The target was the CTCK domain of human CCN family member 3: CLRTKKSLKAIHLQFKNCTSLHTYKPRFCGVCSDGRCCTPHNTKTIQAEFQCSPGQIVKKPVMVIGTCTCHTNCP

The starting binder was a nanobody of 123 residues: QLQLVESGGGLVQAGGSLRLSCTASGFTILMGWFRQGPGKEREFVASIISDSGSTYYADSVKGRFTISRDNAKNTLYLQMNSLKSEDTAVYYCAAVRYSAVVIIDSDENYNYWGKGTRVTVSS

Predicted complex (target, then binder):
């Protein structure tokens, strides 16, 4: 299976009262034609900067999808 | 539905060690441990990415706790050494299966949770 298209709209990542400084277009896994599930296979970790209050910036590790694969170990 | 089952909690004296386990019933790309102490908010402890083996730790546990995973058994471990009274908490196993983007130390980003196992560290 293939990683489908990026989100149509760039988004800010958020947690609690913190918002990322940059925007991101996350990609999603698609579907498998044979009924198996399509899930993340390789991932990438990026360091994203978040602003929680004026002048306060924190870096957090963010996992994003690199590639996707078909497998039978589904829910 | 993915199920996560923790074990290994208990009572231990300060300076002692415990090993927590969590068995997942199916595929996960990211697993981790969170904990909630008495009167406190739930906080991140550690996580591991299944495909790369990359690990992430809260500053309060670095050097004392080790997260690991046996991919063949779908089992996540947390080796806790040099335990302190501040480590007293209910420890929760958490997992991610399908999310496109995950802030690794944010509990809001984990979709599946176990019921927790209690760890008490006495002085």
């Amino acid at each position: 299976c293939l990683r489908t298209k990026k989100s149509l709209k760039a988004i800010h990542l958020q947690f609690k009262n913190c918002t990322s400084l940059h925007t991101y277009k996350p990609r999603f896994c698609g579907v498998c034609s044979d009924g198996r599930c399509c899930t993340p296979h390789n991932t990438k970790t990026i360091q994203a900067e978040f602003q929680c209050s004026p002048g306060q910036i924190v870096k957090k590790p963010v996992m994003v999808i690199g590639t996707c694969t078909c497998h039978t170990n589904c829910p | 539905q993915l199920q996560l089952v923790e074990s290994g909690g208990g009572l231990v004296q300060a300076g002692g060690s415990l090993r927590l386990s969590c068995t997942a019933s199916g595929f996960t790309i990211l697993m981790g441990w969170f904990r909630q102490g008495p009167g406190k908010e739930r906080e991140f402890v550690a996580s591991i990415i299944s495909d790369s083996g990359s690990t992430y730790y809260a500053d309060s546990v670095k050097g004392r706790f080790t997260i690991s995973r046996d991919n063949a058994k779908n089992t996540l471990y947390l080796q806790m050494n040099s335990l302190k009274s501040e480590d007293t908490a209910v420890y929760y196993c958490a997992a991610v299966r399908y999310s496109a983007v995950v802030i690794i130390d944010s509990d809001e980003n984990y979709n599946y949770w176990g019921k927790g196992t209690r760890v008490t560290v006495s002085s």

The site lay across several target strands and their neighboring loops. With each chain numbered sequentially, binder V102 and I104 paired backbone to backbone with target M63 and P61, while binder V101 and I103 met nonpolar groups including target L13, F15 and F50. Binder F27, I29, D51 and Y56 covered much of the target stretch from T39 to T45. All structures and binding outcomes described here were computed, not measured. Each mutant was built on the current lead, initially the starting binder.

Given V102T, the first mutant was expected to equal the current lead in binding. Threonine, branched like valine, kept both the backbone hydrogen bond and the packing with target M63. Elsewhere, binder Y98 gained contacts while binder F27 lost its own. The mutation was not kept.

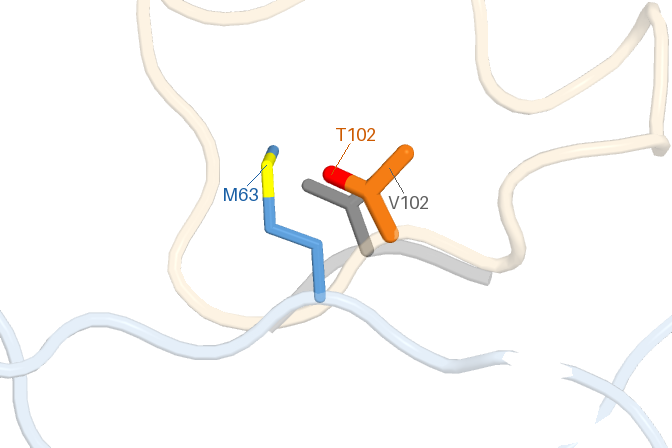
V102T beside target M63, with the old side chain gray, the new one orange and the target blue. Throughout, dashed lines are the polar contacts of just the one model drawn; the text counts only contacts that most of the models share.

With A100G, predicted affinity showed no real departure from the current lead. Removing the methyl group cost a contact with target F28, but the glycine backbone formed a hydrogen bond to that of target I65. The two may have offset each other, and alanine stayed.

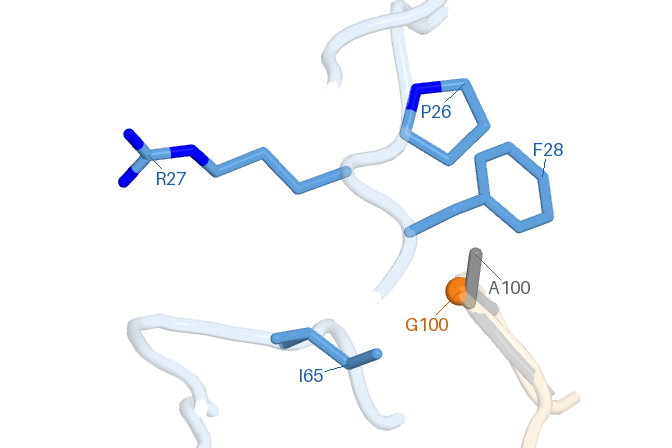
A100G with target P26, R27, F28 and I65.

The predicted effect of E108M was that binding became neither stronger nor weaker. Glutamate had only grazed target F15 and K16, whereas methionine lay against the F15 ring. This added nonpolar contact brought no evident benefit, and the lead was unchanged.

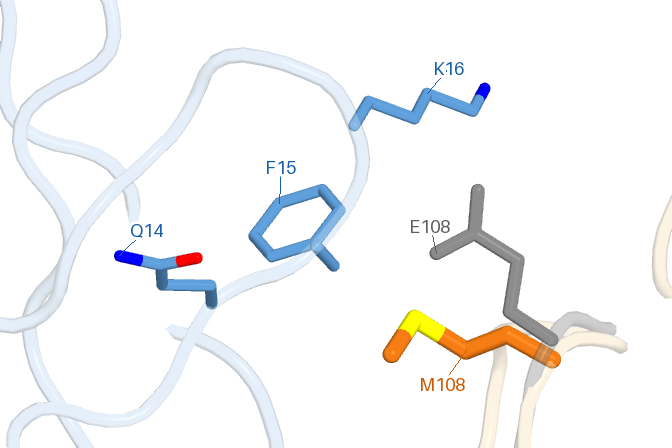
E108M with target Q14, F15 and K16.

Given Y56N, the mutant was expected to match the current lead. The shorter asparagine still touched target P61 but gave up tyrosine's hydrogen bond and packing with target T45. Those interactions appeared dispensable, although tyrosine was retained.

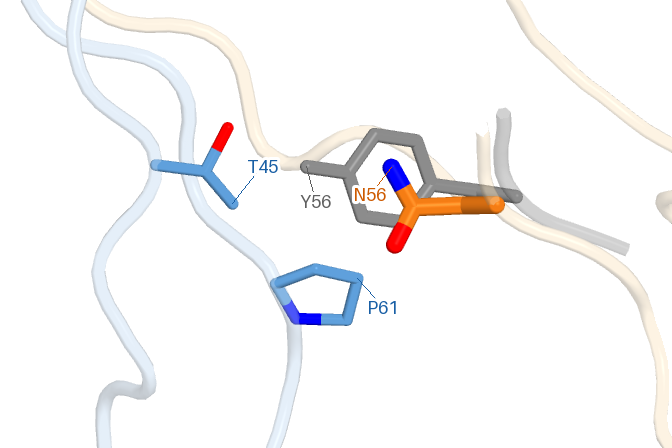
Y56N with target T45 and P61.

Computed affinity after V101W was level with that of the current lead. Tryptophan kept valine's contacts with target L13, P26 and V64, reached target Y24, F28 and I46, and hydrogen bonded to the backbones of target R27 and M63. There was evidently room for a large ring, but the extra contacts brought no advantage, and valine stayed.

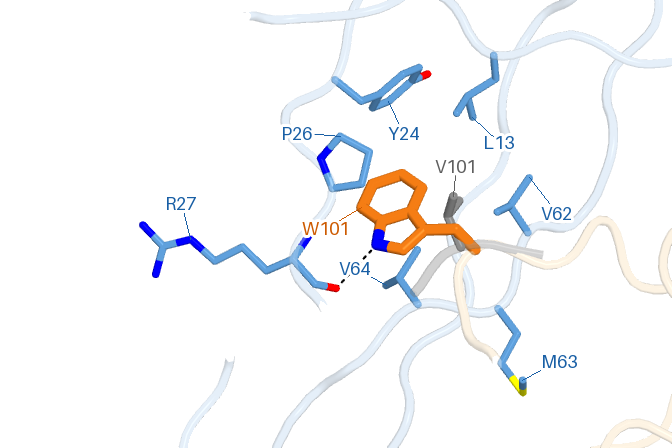
V101W with target residues including L13, Y24, P26 and V64.

The predicted effect of D51S together with I104D was much weaker binding. In the lead, binder D51 hydrogen bonded to target T43, and binder I104 lay along target P61, V62 and M63. The mutant could not be placed reliably, so its contacts were unknown, and it was discarded. Putting a charge against that nonpolar strand was a plausible cause, but neither mutation was tested alone.

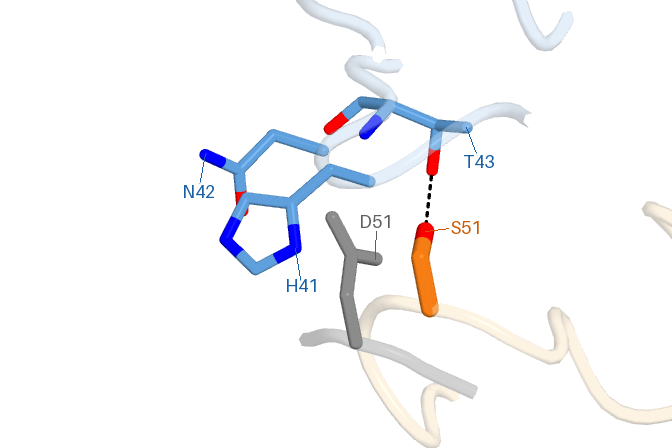
D51S with target H41, N42 and T43.

Given Y98L, the mutant was expected to bind about as well as the current lead. Tyrosine had touched target T39 and P75, while leucine settled against target C29 and P40. One patch of contact seemed to substitute for another, and the mutation was set aside.

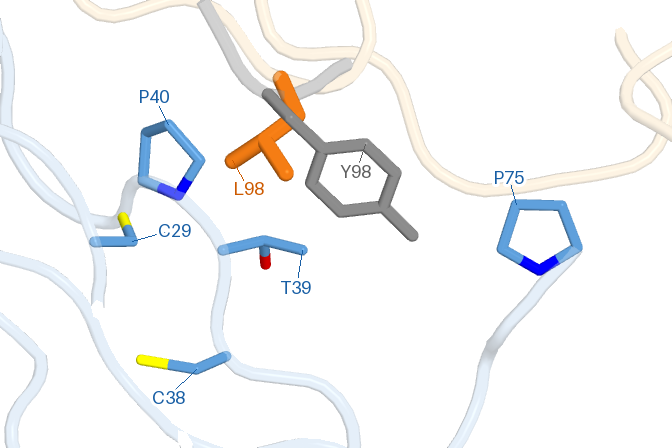
Y98L with target C29, C38, T39, P40 and P75.

Predicted affinity with F27H was essentially unchanged. Phenylalanine had rested against target T39, H71 and N73, whereas the more polar histidine only brushed target P40. The original ring therefore seemed to contribute little, though it remained in the lead.

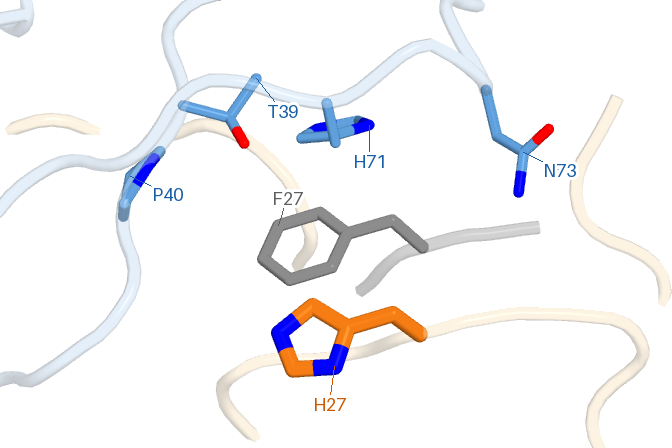
F27H with target T39, P40, H71 and N73.

The modelled effect of A100W was weaker binding. Tryptophan kept alanine's contact with target F28 and added target R27 and I65, including a backbone hydrogen bond to the latter. Binder Y98, meanwhile, shifted from target T39 to P40. The bulky ring may have disturbed the loop, but the contacts did not clearly explain the decline. The mutation was dropped.

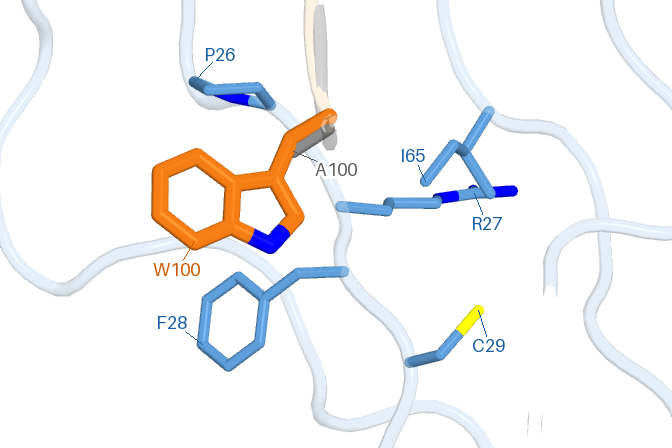
A100W with target P26, R27, F28, C29 and I65.

Given I29F, the mutant was expected to fall short of the current lead. Phenylalanine still touched target P40 and M63 but no longer T43, and binder D51 lost its hydrogen bonds to that same threonine. An aromatic ring may have been too large to fit without displacing a neighbor, and isoleucine stayed.

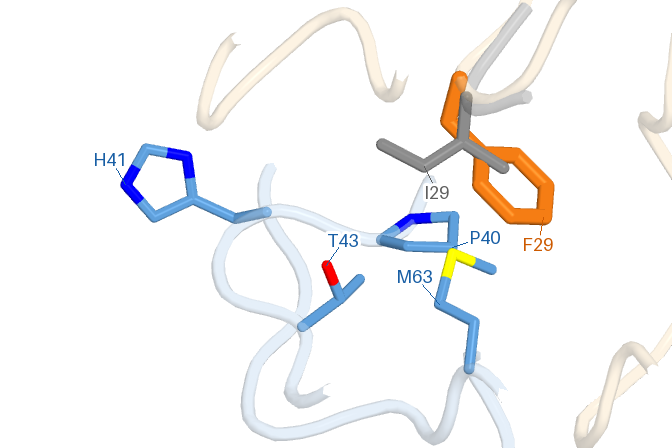
I29F with target P40, H41, T43 and M63.

With F27N, computed affinity did not depart appreciably from the current lead. Asparagine lost the ring's contact with target T39 and only skirted target H71 and N73. Like histidine, it suggested that close packing here was optional, and it was not adopted.

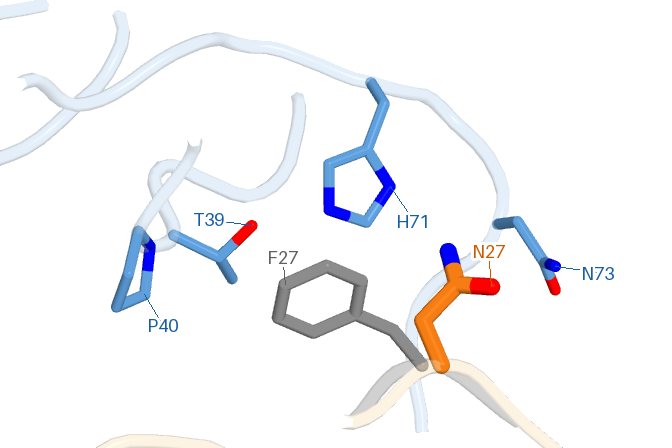
F27N with target T39, P40, H71 and N73.

The predicted effect of D51S together with A100P was stronger binding, and this mutant became the current lead. Serine exchanged aspartate's hydrogen bonds with target T43 for one to the backbone of target H41. Proline kept the contact with target F28, while binder Y98 gained target C29 and P40. Proline may have steadied the loop by restricting its backbone, although the credit could not be divided. That serine was acceptable here also pointed to I104D as the likelier cause of the earlier large decline.

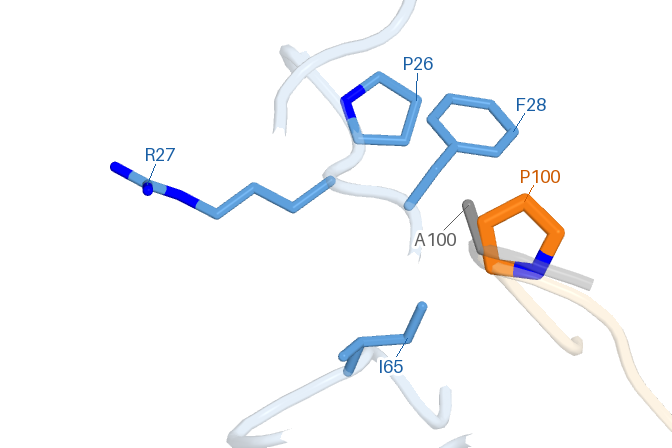
A100P with target P26, R27, F28 and I65.

Given D105T, the mutant was expected to surpass the current lead slightly, and it was carried forward. Aspartate had formed a salt bridge with target K60, whereas threonine leaned against target P61. Binder S51 also lost its hydrogen bond to target H41. A salt bridge can be worth little once its charges have shed water, so a small nonpolar contact may have been the better exchange.

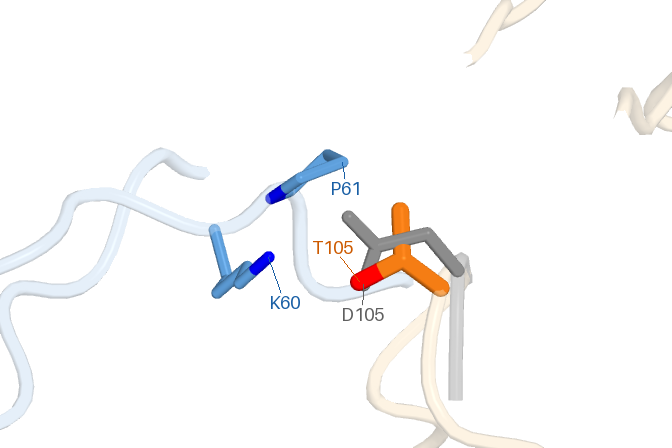
D105T with target K60 and P61.

When V102T was tried on this background, predicted affinity improved, and the mutant became the current lead. The backbone hydrogen bond and packing with target M63 persisted, and binder I29 regained target T43. The contacts at position 102 did not themselves explain the gain. Since the same mutation had been neutral in the starting binder, its value apparently depended on the changes made in between.

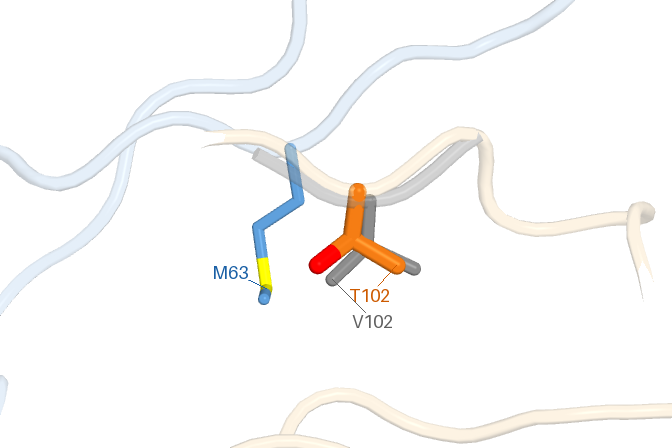
V102T with target M63.

The computed effect of I29M together with P100W was weaker binding. Methionine held target P40 and M63 but lost T43, while tryptophan added target K5 to proline's contacts with P26 and F28. Larger residues had already fared poorly at each position, so either mutation could have been responsible. Neither was kept.

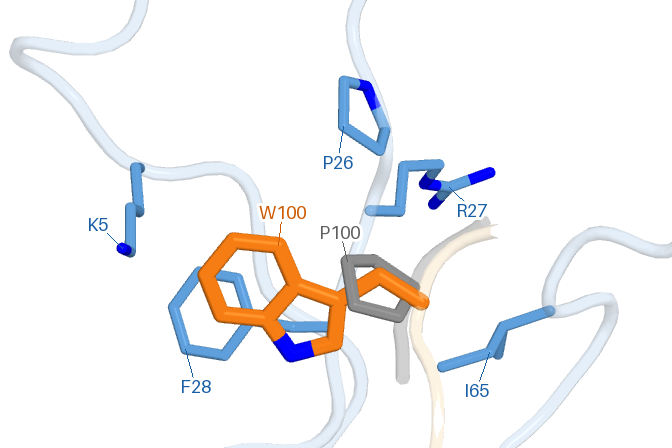
P100W with target K5, P26, R27, F28 and I65.

Given F27Y and Y98I, the mutant was expected to bind less well than the current lead. Binder F27 had by now been touching target T39, P40 and H71; tyrosine kept T39 and hydrogen bonded to the P40 backbone. Isoleucine at 98 retained target T39 and added P40. Farther away, binder I103, S106 and E108 lost their contacts with target K60, F15 and K16, respectively, perhaps reflecting a shift of the long loop. The pair was rejected.

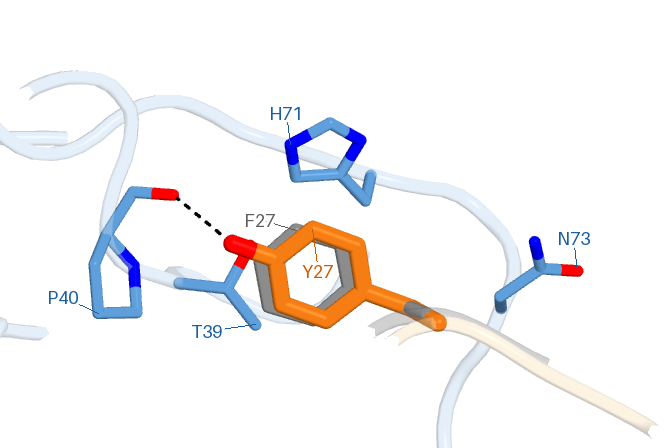
F27Y with target T39, P40, H71 and N73.

Predicted affinity with P100G showed a slight decline from the current lead. Proline had nestled against target P26 and F28, whereas glycine made only glancing contact with that region. This single mutation suggested a modest contribution from proline's packing, its rigidity or both, and proline stayed.

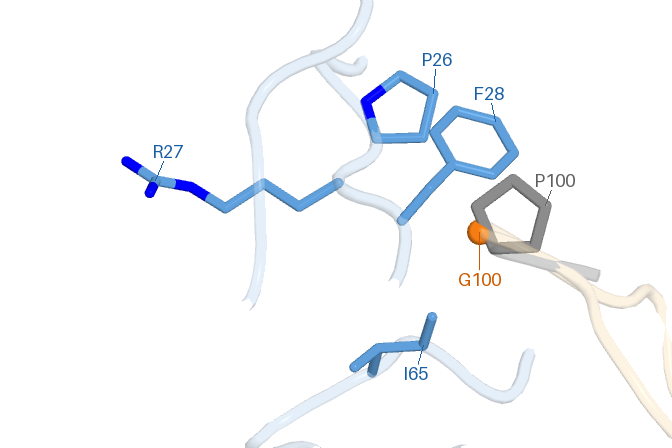
P100G with target P26, R27, F28 and I65.

The predicted effect of P100L together with E108I was far weaker binding. Leucine still touched target P26 and F28, but isoleucine lost glutamate's hydrogen bond to the backbone of target K16 and found no stable partner. Binder F27, I29 and S106 also lost contacts. A looser loop and a missing polar anchor may both have contributed, and the pair was discarded.

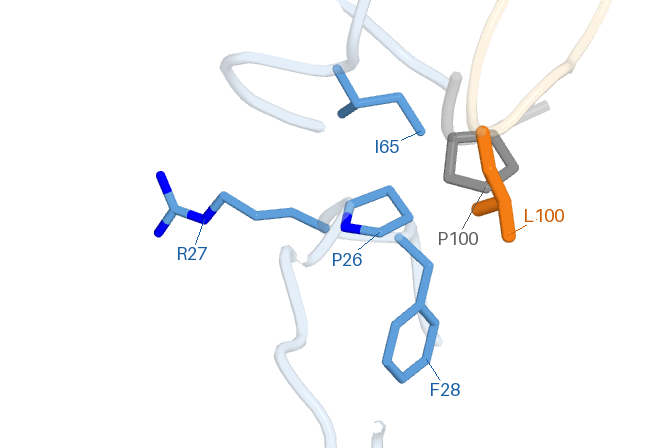
P100L with target P26, R27, F28 and I65.

Given I29V, the mutant was expected to equal the current lead, which remained in place. Valine preserved the contacts with target P40 and M63 but not T43. Phenylalanine and methionine had lost the same contact, so that loss alone was unlikely to explain the decline of those mutants; side-chain size or shape seemed more relevant.

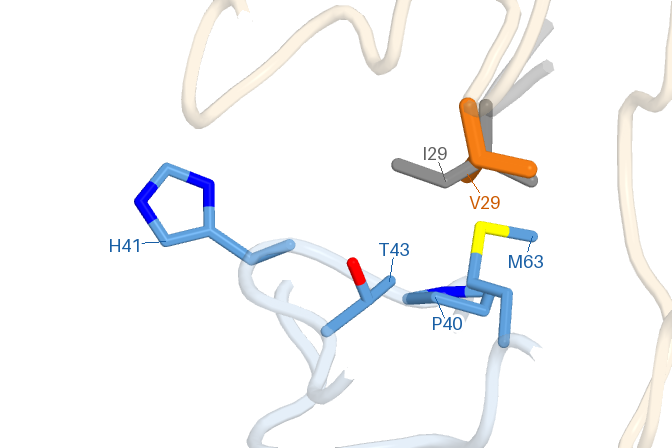
I29V with target P40, H41, T43 and M63.

The best design overall carried D51S, A100P, V102T and D105T. It was predicted to bind far better than the starting nanobody, through a confidently modelled interface.

Its sequence was: QLQLVESGGGLVQAGGSLRLSCTASGFTILMGWFRQGPGKEREFVASIISSSGSTYYADSVKGRFTISRDNAKNTLYLQMNSLKSEDTAVYYCAAVRYSPVTIITSDENYNYWGKGTRVTVSS

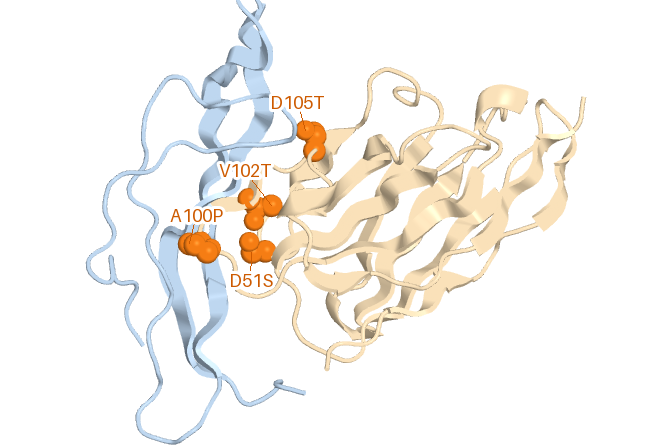
The final complex, with the target pale blue, the binder pale orange and the side chains that differ from the start as orange spheres.

The predictions favored a binder whose long loop paired with the target strand at P61 and M63, through the backbones of binder positions 104 and 102. Nonpolar side chains surrounded this pairing: binder V101 against target L13 and P26, binder I103 against target F15 and F50, and binder I104 against the strand itself. The preferred combination had proline at binder position 100, serine at 51 and threonines at 102 and 105, with the benefit at 102 appearing only once the others were present. Binder position 29 suited a compact branched residue, isoleucine or valine, facing target P40 and M63.

Binder positions 27, 56, 98 and 101 tolerated the single mutations tried, although changing 27 and 98 together was unfavorable. The predictions argued against large aromatic residues at binder positions 29 and 100. Less certainly, because the evidence came from paired mutations, they also argued against a charge at 104 and against giving up both the proline at 100 and the glutamate at 108.